A phenylalanine on one of the target's loops lay against several binder side chains at once, next to a mixed patch of aromatic and acidic residues. The target was a peptidase C39 domain-containing protein from Chloroflexota, and the binder was a 123-residue nanobody that met it through CDR2 and CDR3.

Target sequence: MPSDLLPVPHYKQSNEGACLPACARMVLSYLDLHIEEAHISRLLRSRSFGTPAYHIRFLESLGMSVTFGSMSLPRLRAYLRDGLPCIVFLDTGELSNWEFSAYHAVVVVGLAEDTAYLNDPACEEAPRAVPLDEFLLAWSEFDYECAIVSRA

Starting nanobody: EVQLVESGGGLVQPGGSLRLSCAASGFTISSYIMSWVRQAPGKGLEWIGVIDTSGDTAYNPSLKSLVTISRDNSKNTLYLQMNSLRAEDTATYYCARAAGGSGLYDKFKYDIWGQGTTVTVSS

Here is the predicted structure of the unmutated complex.
């Protein structure tokens, strides 16, 4: 386990449709803002069957700064180096040994030369390591979309 | 064999209405998240809306006033009602079954697609 991973608290999503609210909870907790998933789901206008990725911008109602859009790998590395975890959107069908195939939100907590480290809200344990080439393919299937939440 | 077959497309005048059908076989539609998606000539896929296992729906905001998704479980059939049609609504319309998993509900992974039905809106 590399020692330079960001210490993002891990939270498992409460149900199948809650990946984005759970990811938001993790990054908000990392920023020392402790809000329940249910409250975050209401802020994001989540439905039982999921939440559109761009709804992450509704966290601005908490006074947070939200950057959302397509990013490059070097820019993602720069955010992590600056101590900012990144919510990314993946096609998990491109990830080896993943238990399901879906468009899914996870939190990137570290990027090594050949490995990405992810807090996956579908899993009890974190972080999960994935080969970087698989991560990039999975991320490309969601147009390299990423959300960075920081204090305003 | 698992199959989705769309029907009800055709030529319609601007301002008109049309109801598309999607007959499912080999599975029970009420057990899955189902969507309607369209593709205009020369364009990419555009998500129209979704219906979940409980019957709750959500729609593409740009289309919300024009479309309604419903289903008839006794006929194992999904419907798309379209009203106030415009030339830009000319497209091939597909129904699709979501593969499951955690949903970003305006961009599901779909494991079963119909072949589509073409709607042409022209005077």
């Amino acid at each position: 386990m590399p020692s330079d991973l960001l210490p993002v608290p891990h939270y498992k999503q409460s149900n199948e449709g809650a990946c984005l609210p759970a990811c938001a909870r993790m990054v908000l907790s990392y920023l020392d803002l402790h809000i329940e998933e249910a409250h975050i789901s209401r802020l994001l206008r989540s439905r039982s069957f999921g939440t559109p990725a761009y709804h992450i911008r509704f966290l601005e109602s908490l006074g947070m700064s939200v950057t959302f859009g397509s990013m490059s790998l070097p820019r993602l590395r720069a955010y992590l180096r600056d101590g900012l975890p990144c919510i990314v959107f993946l096609d998990t069908g491109e990830l080896s040994n993943w238990e399901f195939s879906a468009y899914h939100a996870v939190v990137v907590v570290g990027l090594a030369e050949d490995t990405a480290y992810l807090n996956d809200p579908a899993c009890e344990e974190a972080p999960r390591a994935v080969p970087l080439d698989e991560f990039l393919l999975a991320w490309s299937e969601f147009d390299y979309e990423c959300a960075i939440v920081s204090r305003a | 064999e698992v199959q989705l077959v769309e029907s009800g497309g055709g030529l319609v005048q601007p301002g008109g209405s049309l109801r598309l059908s999607c007959a499912a076989s080999g599975f029970t539609i009420s057990s899955y998240i189902m969507s309607w998606v369209r593709q205009a000539p020369g364009k990419g896929l555009e998500w129209i809306g979704v219906i979940d296992t409980s019957g709750d729906t959500a729609y593409n905001p740009s289309l919300k006033s024009l479309v309604t998704i419903s289903r008839d479980n006794s006929k194992n059939t999904l419907y798309l009602q379209m009203n106030s049609l415009r030339a830009e609504d000319t497209a091939t319309y597909y129904c699709a079954r979501a593969a499951g998993g955690s949903g970003l509900y305006d961009k599901f992974k779909y494991d079963i697609w119909g072949q589509g039905t073409t709607v042409t809106v022209s005077s």

All structures and outcomes here were computed predictions, not measurements. Numbering runs sequentially along each chain and follows no antibody scheme, and every mutation was in the binder.

Trial 1 made V50L and G103S. Val50 had rested on that phenylalanine, target Phe49, and Gly103 had shared a backbone hydrogen bond with target Thr51. The pair was predicted to impair binding. No reliable pose emerged, so crowding by either larger side chain was only a guess.

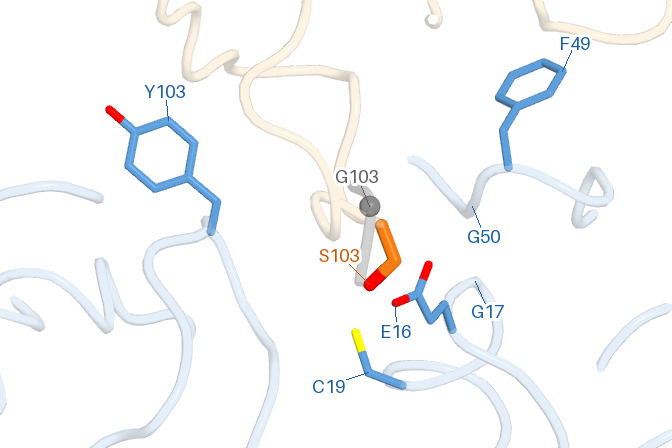
G103S near target Glu16, Cys19 and Phe49, with the old side chain in gray, the new one in orange and target residues in blue. Only one of the repeated predictions is pictured each time, with dashes for its possible hydrogen bonds; some don't hold up in repeat predictions, and the text doesn't count them.

Trial 2 combined D56K and S102M. Asp56 had grazed target Arg47 and Phe49, while Ser102 had hydrogen-bonded to the backbone of target Glu16. The mutations severely compromised predicted affinity. The complex could not be modelled with confidence. Lysine may have been repelled by the target's arginine, and methionine had no hydroxyl to replace the serine's.

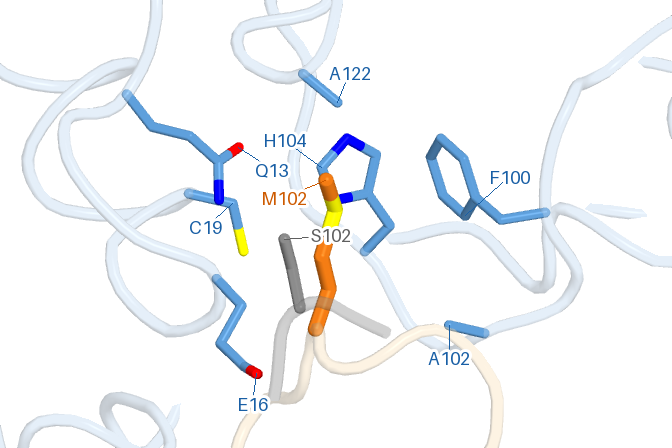
S102M among target Gln13, Glu16, Phe100 and His104.

Trial 3 introduced D52W, G101H, L104G and Y105K. Asp52 had hydrogen-bonded to target Ser48 and touched Phe49, and Gly101 had skimmed target Glu16 and Ala102. Leu104 had nestled among target Phe89, Tyr103, His104 and Phe142, while Tyr105 had lain along target Arg47 and Phe49 through Pro52. With these swapped in, the nanobody ended up a far weaker binder in the model. It found no dependable pose, plausibly because two broadly packed side chains had gone at once.

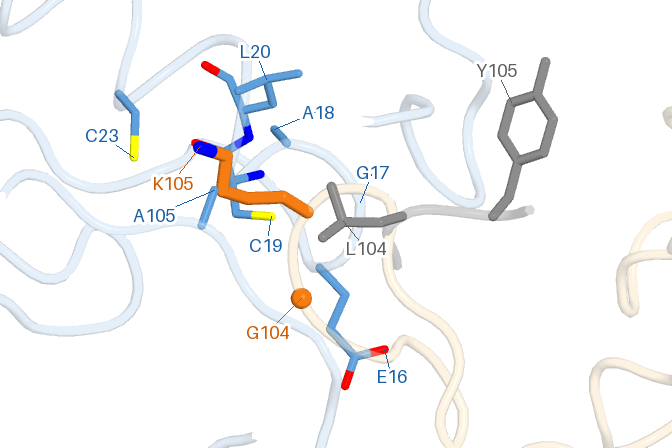
L104G and Y105K laid onto the earlier design's pose, with target Glu16, Cys19 and Ala105.

Trial 4 paired S102N with K107I. Ser102 had bonded to the target's Glu16 backbone, and Lys107 had leaned on target Tyr103 and Phe142 while forming a salt bridge with Asp143. The variant's predicted grip was much looser than before. Its placement was uncertain, but isoleucine could not have kept the salt bridge, which may have accounted for part of the loss.

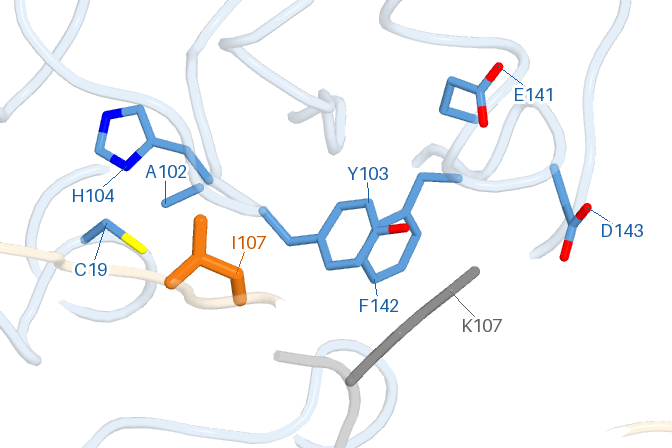
K107I laid onto the earlier design's pose, beside target Tyr103, Phe142 and Asp143.

Trial 5 tested Y105I and F108M. Tyr105 had covered the target loop around Phe49, whereas Phe108 had only brushed target Phe49 and Tyr103. The modelled interaction suffered. There was no trustworthy structure to inspect, though a branched isoleucine seemed a poor substitute for a flat ring spread across a loop.

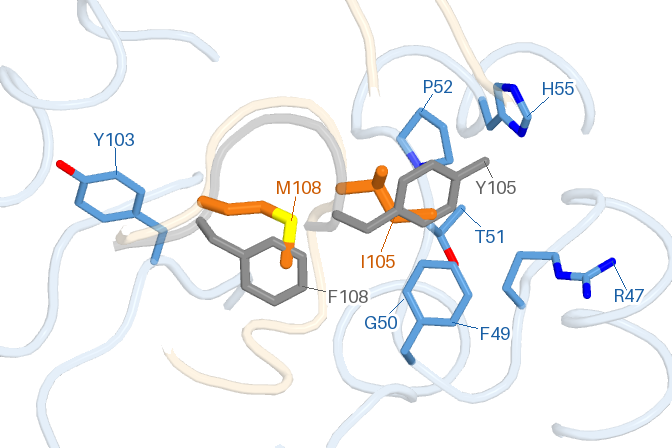
Y105I and F108M with target Arg47, Phe49, Pro52 and Tyr103.

Trial 6 made S102L and D106Y. Ser102 had held the target's Glu16 backbone, and Asp106 had sat against target Pro52. By the prediction, the pair impaired binding. Leu102 reached target Glu16, Trp98, Phe100 and His104, while Tyr106 touched target Pro52 and hydrogen-bonded to Tyr54. These added contacts did not explain the decline, though losing the serine's polar bond may have contributed.

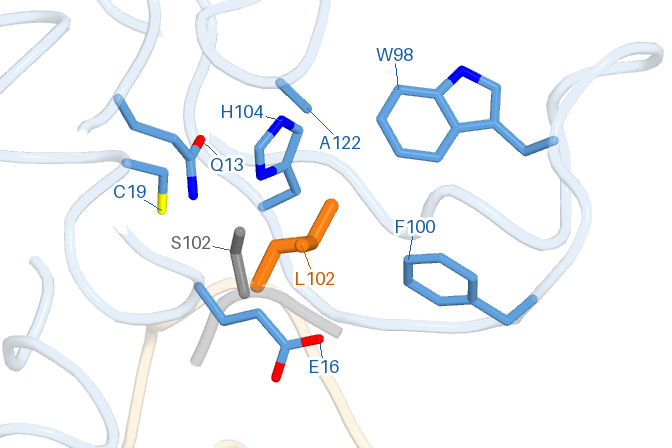
S102L with target Glu16, Trp98, Phe100 and His104.

Trial 7 brought in K107R and F108M. Lys107 had paired with target Asp143 alongside Tyr103 and Phe142, and Phe108 had lightly touched target Phe49 and Tyr103. The mutations greatly boosted computed affinity, and both entered the working design. Arg107 kept the lysine's contacts and added a hydrogen bond to the target's Glu141 backbone, and binder Ser102 gained one to the target's Tyr103 backbone. Met108 stayed peripheral. Arginine's broad, positively charged head seemed the likelier cause, since it suits a surface both aromatic and acidic, but it was not tested alone.

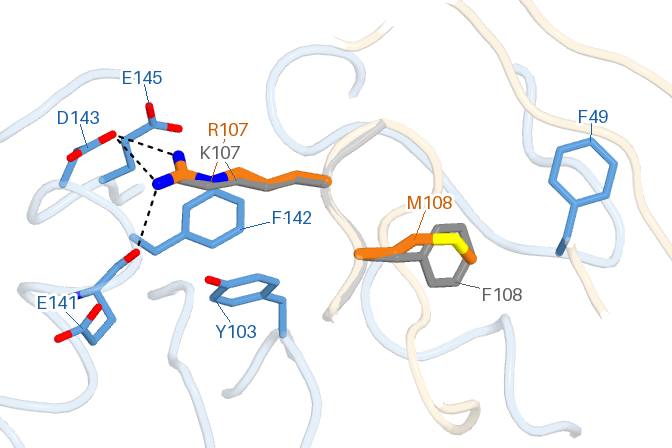
K107R and F108M with target Phe49, Tyr103, Glu141, Phe142 and Asp143.

Trial 8 applied D56P and G103E. Asp56 had been at the fringe of target Arg47 and Phe49, and Gly103 had bonded backbone to backbone with target Thr51. The swap left a weaker predicted binder than the working design. Glu103 kept that bond, added hydrogen bonds to target Gln13 and His104, and pressed against Glu16, Gly17 and Cys19. Binder Arg107 gained a salt bridge to target Glu145, but binder Ser102 lost its bond to target Tyr103. Enclosing a carboxylate near the target's Glu16 may have cost more than the new bonds repaid.

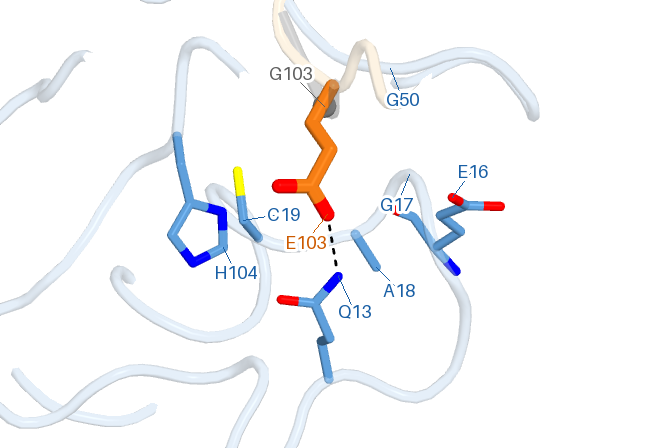
G103E among target Gln13, Glu16, Cys19 and His104.

Trial 9 combined L104N and D106W. Leu104 had occupied the aromatic pocket around target Phe89, and Asp106 had touched target Pro52. The variant's modelled grip was far looser than before. No convincing pose was found. A polar amide probably suited the pocket poorly, and the bulky tryptophan may have added strain.

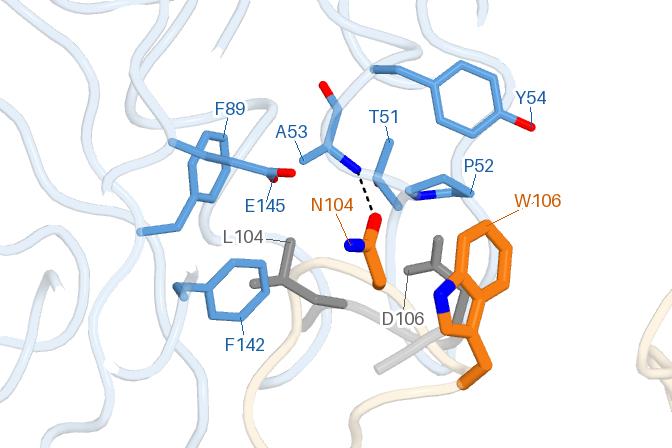
L104N and D106W with target Pro52, Tyr54, Phe89 and Phe142.

Trial 10 made A58D, G101E, G103A and R107G. Ala58 had contacted target Phe49, Gly101 had grazed target Glu16 and Ala102, and Gly103 had bonded to target Thr51. Arg107 had engaged target Tyr103 and Glu141 through Asp143. The predicted interaction suffered badly. The pose was unresolved, but adding two acids and removing an arginine looked unfavorable against a site rich in carboxylates.

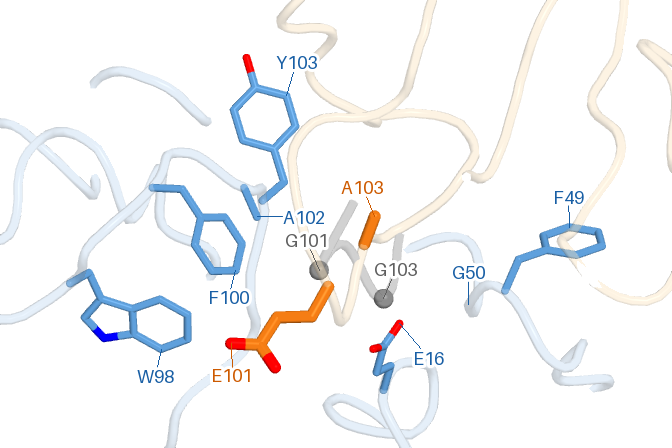
G103A and G101E near target Glu16, Phe49, Phe100 and Ala102.

Trial 11 tested S102D and L104Y. Ser102 had bonded to the target's Tyr103 backbone, and Leu104 had filled the neighboring pocket. The pair was expected to impair binding sharply. Asp102 lost the bond and made only faint contacts. Tyr104 kept the leucine's partners, also met target Cys19, Pro52 and Ala53, and hydrogen-bonded to the target's Ala105 backbone, while binder Arg107 reached target Glu145. A poorly paired aspartate or a hydroxyl forced into the pocket could have outweighed those gains.

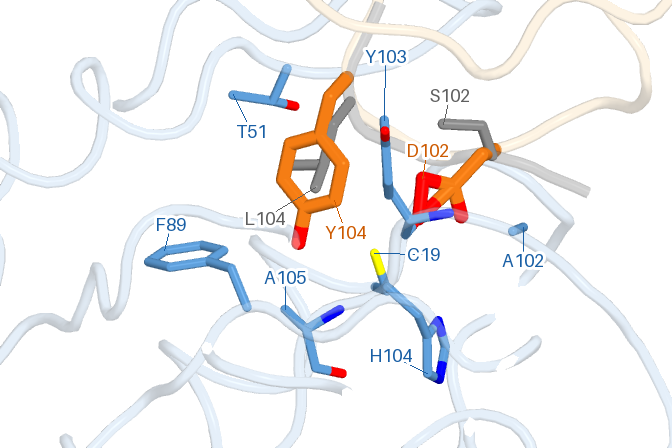
L104Y and S102D with target Cys19, Phe89, Tyr103 and Ala105.

Trial 12 introduced A98P, A99S, G101Y and D106P. Neither alanine had made steady contact, Gly101 had skimmed target Glu16 and Ala102, and Asp106 had rested on target Pro52. The mutations boosted predicted affinity, and all four joined the working design. Ser99 hydrogen-bonded to the target's Ser101 backbone, and Tyr101 spread over target Gln13, Glu16, Trp98, Phe100 and Ala122. The prolines had no lasting contacts but may have stiffened CDR3.

Elsewhere, binder Ile33 met target Phe49, and binder Arg107 traded its bond to target Glu141 for a salt bridge with Glu145. Binder Ser102 lost its hydrogen bond, and binder Lys109 went from bonding with target Ser101 to simply lying against it. No single mutation could be given the credit.

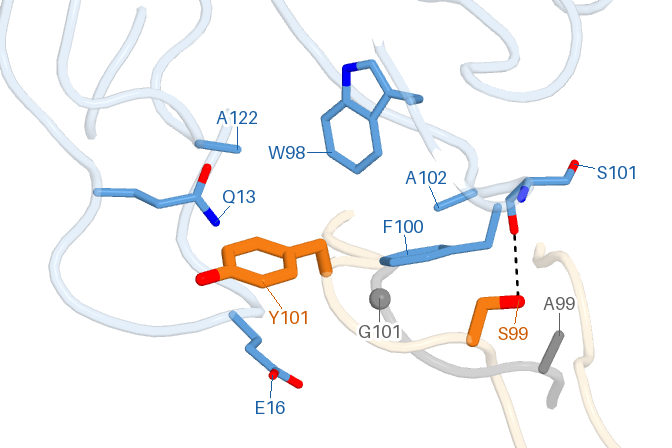
G101Y and A99S with target Gln13, Glu16, Trp98, Phe100 and Ser101.

Trial 13 applied G100Y, S102Q, L104Y and M108V. Gly100 and Ser102 had made light contacts around target Glu16 and Ala102, as had Met108 at target Phe49 and Tyr103. Leu104 had sat in its pocket, which now included target Cys19. With these swaps the nanobody ended up a much weaker binder by computation. Tyr104 touched target Pro52 and Ala53 but kept only Phe142 of the leucine's partners. Tyr100 met target Glu16, Gln102 bonded to the target's Tyr103 backbone, and Val108 stayed marginal, while binder Tyr101 lost target Glu16 and Trp98. The larger residues had probably unseated part of the loop.

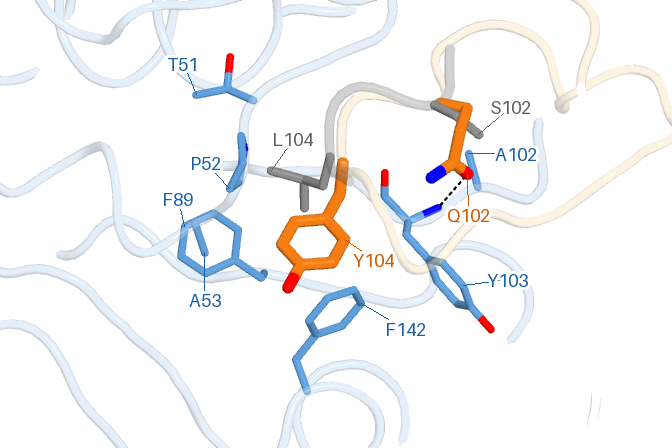
L104Y and S102Q with target Pro52, Ala53, Tyr103 and Phe142.

Trial 14 paired S54D with G100L. Ser54 had lacked a steady partner, and Gly100 had brushed target Glu16, Phe100 and Ala102. The variant's predicted grip was hardly tighter or looser than before, and neither mutation was kept. Leu100 settled against target Glu16 and Asp54 remained free, suggesting that both positions lay at tolerant edges of the interface.

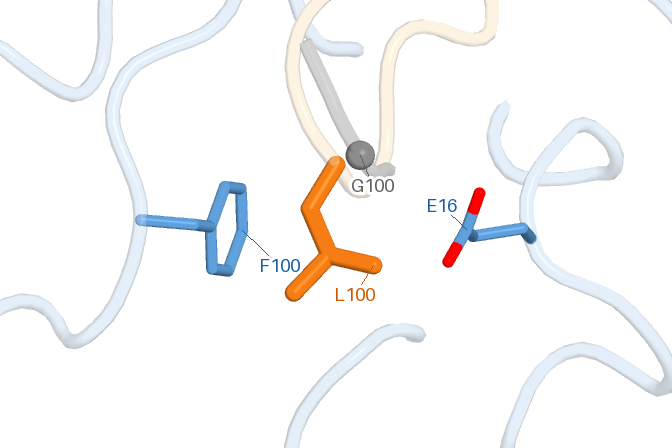
G100L beside target Glu16 and Phe100.

Trial 15 made V50W, S99A, L104V and R107F. Val50 had touched target Phe49, Ser99 had bonded to target Ser101, Leu104 had filled the pocket, and Arg107 had bridged target Asp143 and Glu145. The computed interaction suffered heavily. No credible pose remained to apportion blame, but the new side chains could make neither the serine's bond nor the salt bridges, and valine may have been too short for the pocket.

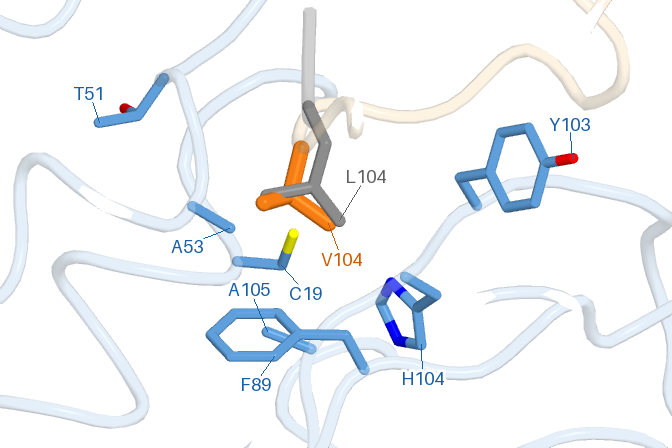
L104V among target Cys19, Phe89, Tyr103 and His104.

Trial 16 restored two starting residues with Y101G and M108F. Tyr101 had covered the patch around target Trp98 and Phe100, and Met108 had grazed target Phe49 and Tyr103. The pair made little difference to predicted binding, and the working design stood. Gly101 hydrogen-bonded through its backbone to target Glu16, Phe108 kept the same faint contacts, and binder Lys109 regained its bond to target Ser101. Those bonds may have compensated for the missing ring. Unless the reversions cancelled each other, neither Tyr101 nor Met108 had been essential to the binder's earlier gains.

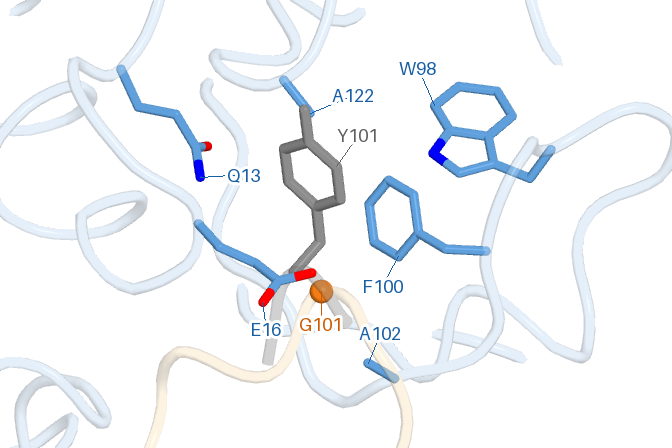
Y101G with target Gln13, Glu16, Trp98 and Phe100.

Trial 17 combined T53S and L104F. Thr53 had made no steady contact, and Leu104 had lain among target Cys19, Phe89, Tyr103, His104 and Phe142. The mutations left expected affinity about the same and were not carried forward. Ser53 found no partner, while Phe104 kept the aromatic neighbors and exchanged target Cys19 for Ala53 and Ala105. The pocket apparently accepted a ring, so the tyrosine variants' losses more likely came from the hydroxyl or from their accompanying mutations.

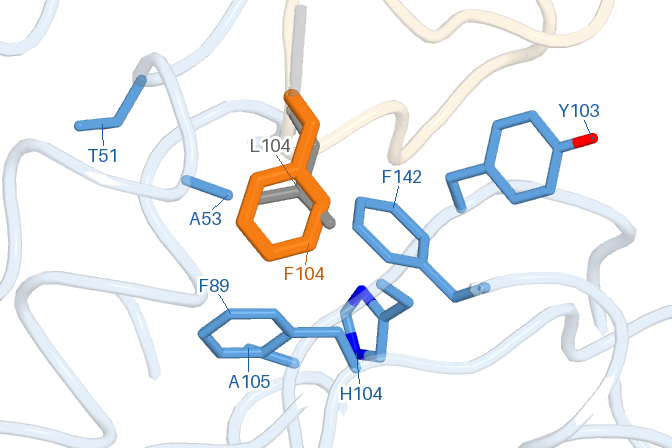
L104F among target Ala53, Phe89, Tyr103, His104 and Phe142.

The best design overall was the one from trial 12, carrying A98P, A99S, G101Y, D106P, K107R and F108M. It was predicted to bind far better than the start, with a confidently modelled interface.

Final nanobody: EVQLVESGGGLVQPGGSLRLSCAASGFTISSYIMSWVRQAPGKGLEWIGVIDTSGDTAYNPSLKSLVTISRDNSKNTLYLQMNSLRAEDTATYYCARPSGYSGLYPRMKYDIWGQGTTVTVSS

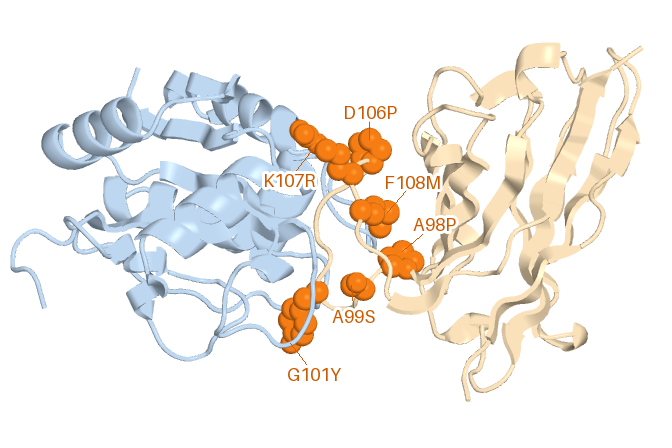
The whole final complex, with the target in pale blue, the binder in pale orange and side chains that differ from the start as orange spheres.

The predictions favored a binder with leucine or phenylalanine at 104 for the target's aromatic pocket, tyrosine at 105 along the target's Phe49 loop, and arginine at 107 facing target Asp143 and Glu145. Binder Lys109, never varied, supplied another salt bridge to target Asp91. Binder Ile33, Val50, Asp52 and Ala58 surrounded target Phe49, and binder Asp56 and Thr57 held target Arg47. Serine at 99, tyrosine at 101 and prolines at 98 and 106 were favored as a group, although positions 100, 101 and 108 each showed some latitude.

The predictions also favored keeping the binder's small Ser102 and Gly103, since every variant that replaced either fared worse, always in company with other mutations. They argued against polar or undersized residues at 104, loss of the positive charge at 107, and new acids at 101 to 103, even where a replacement made more contacts with the target.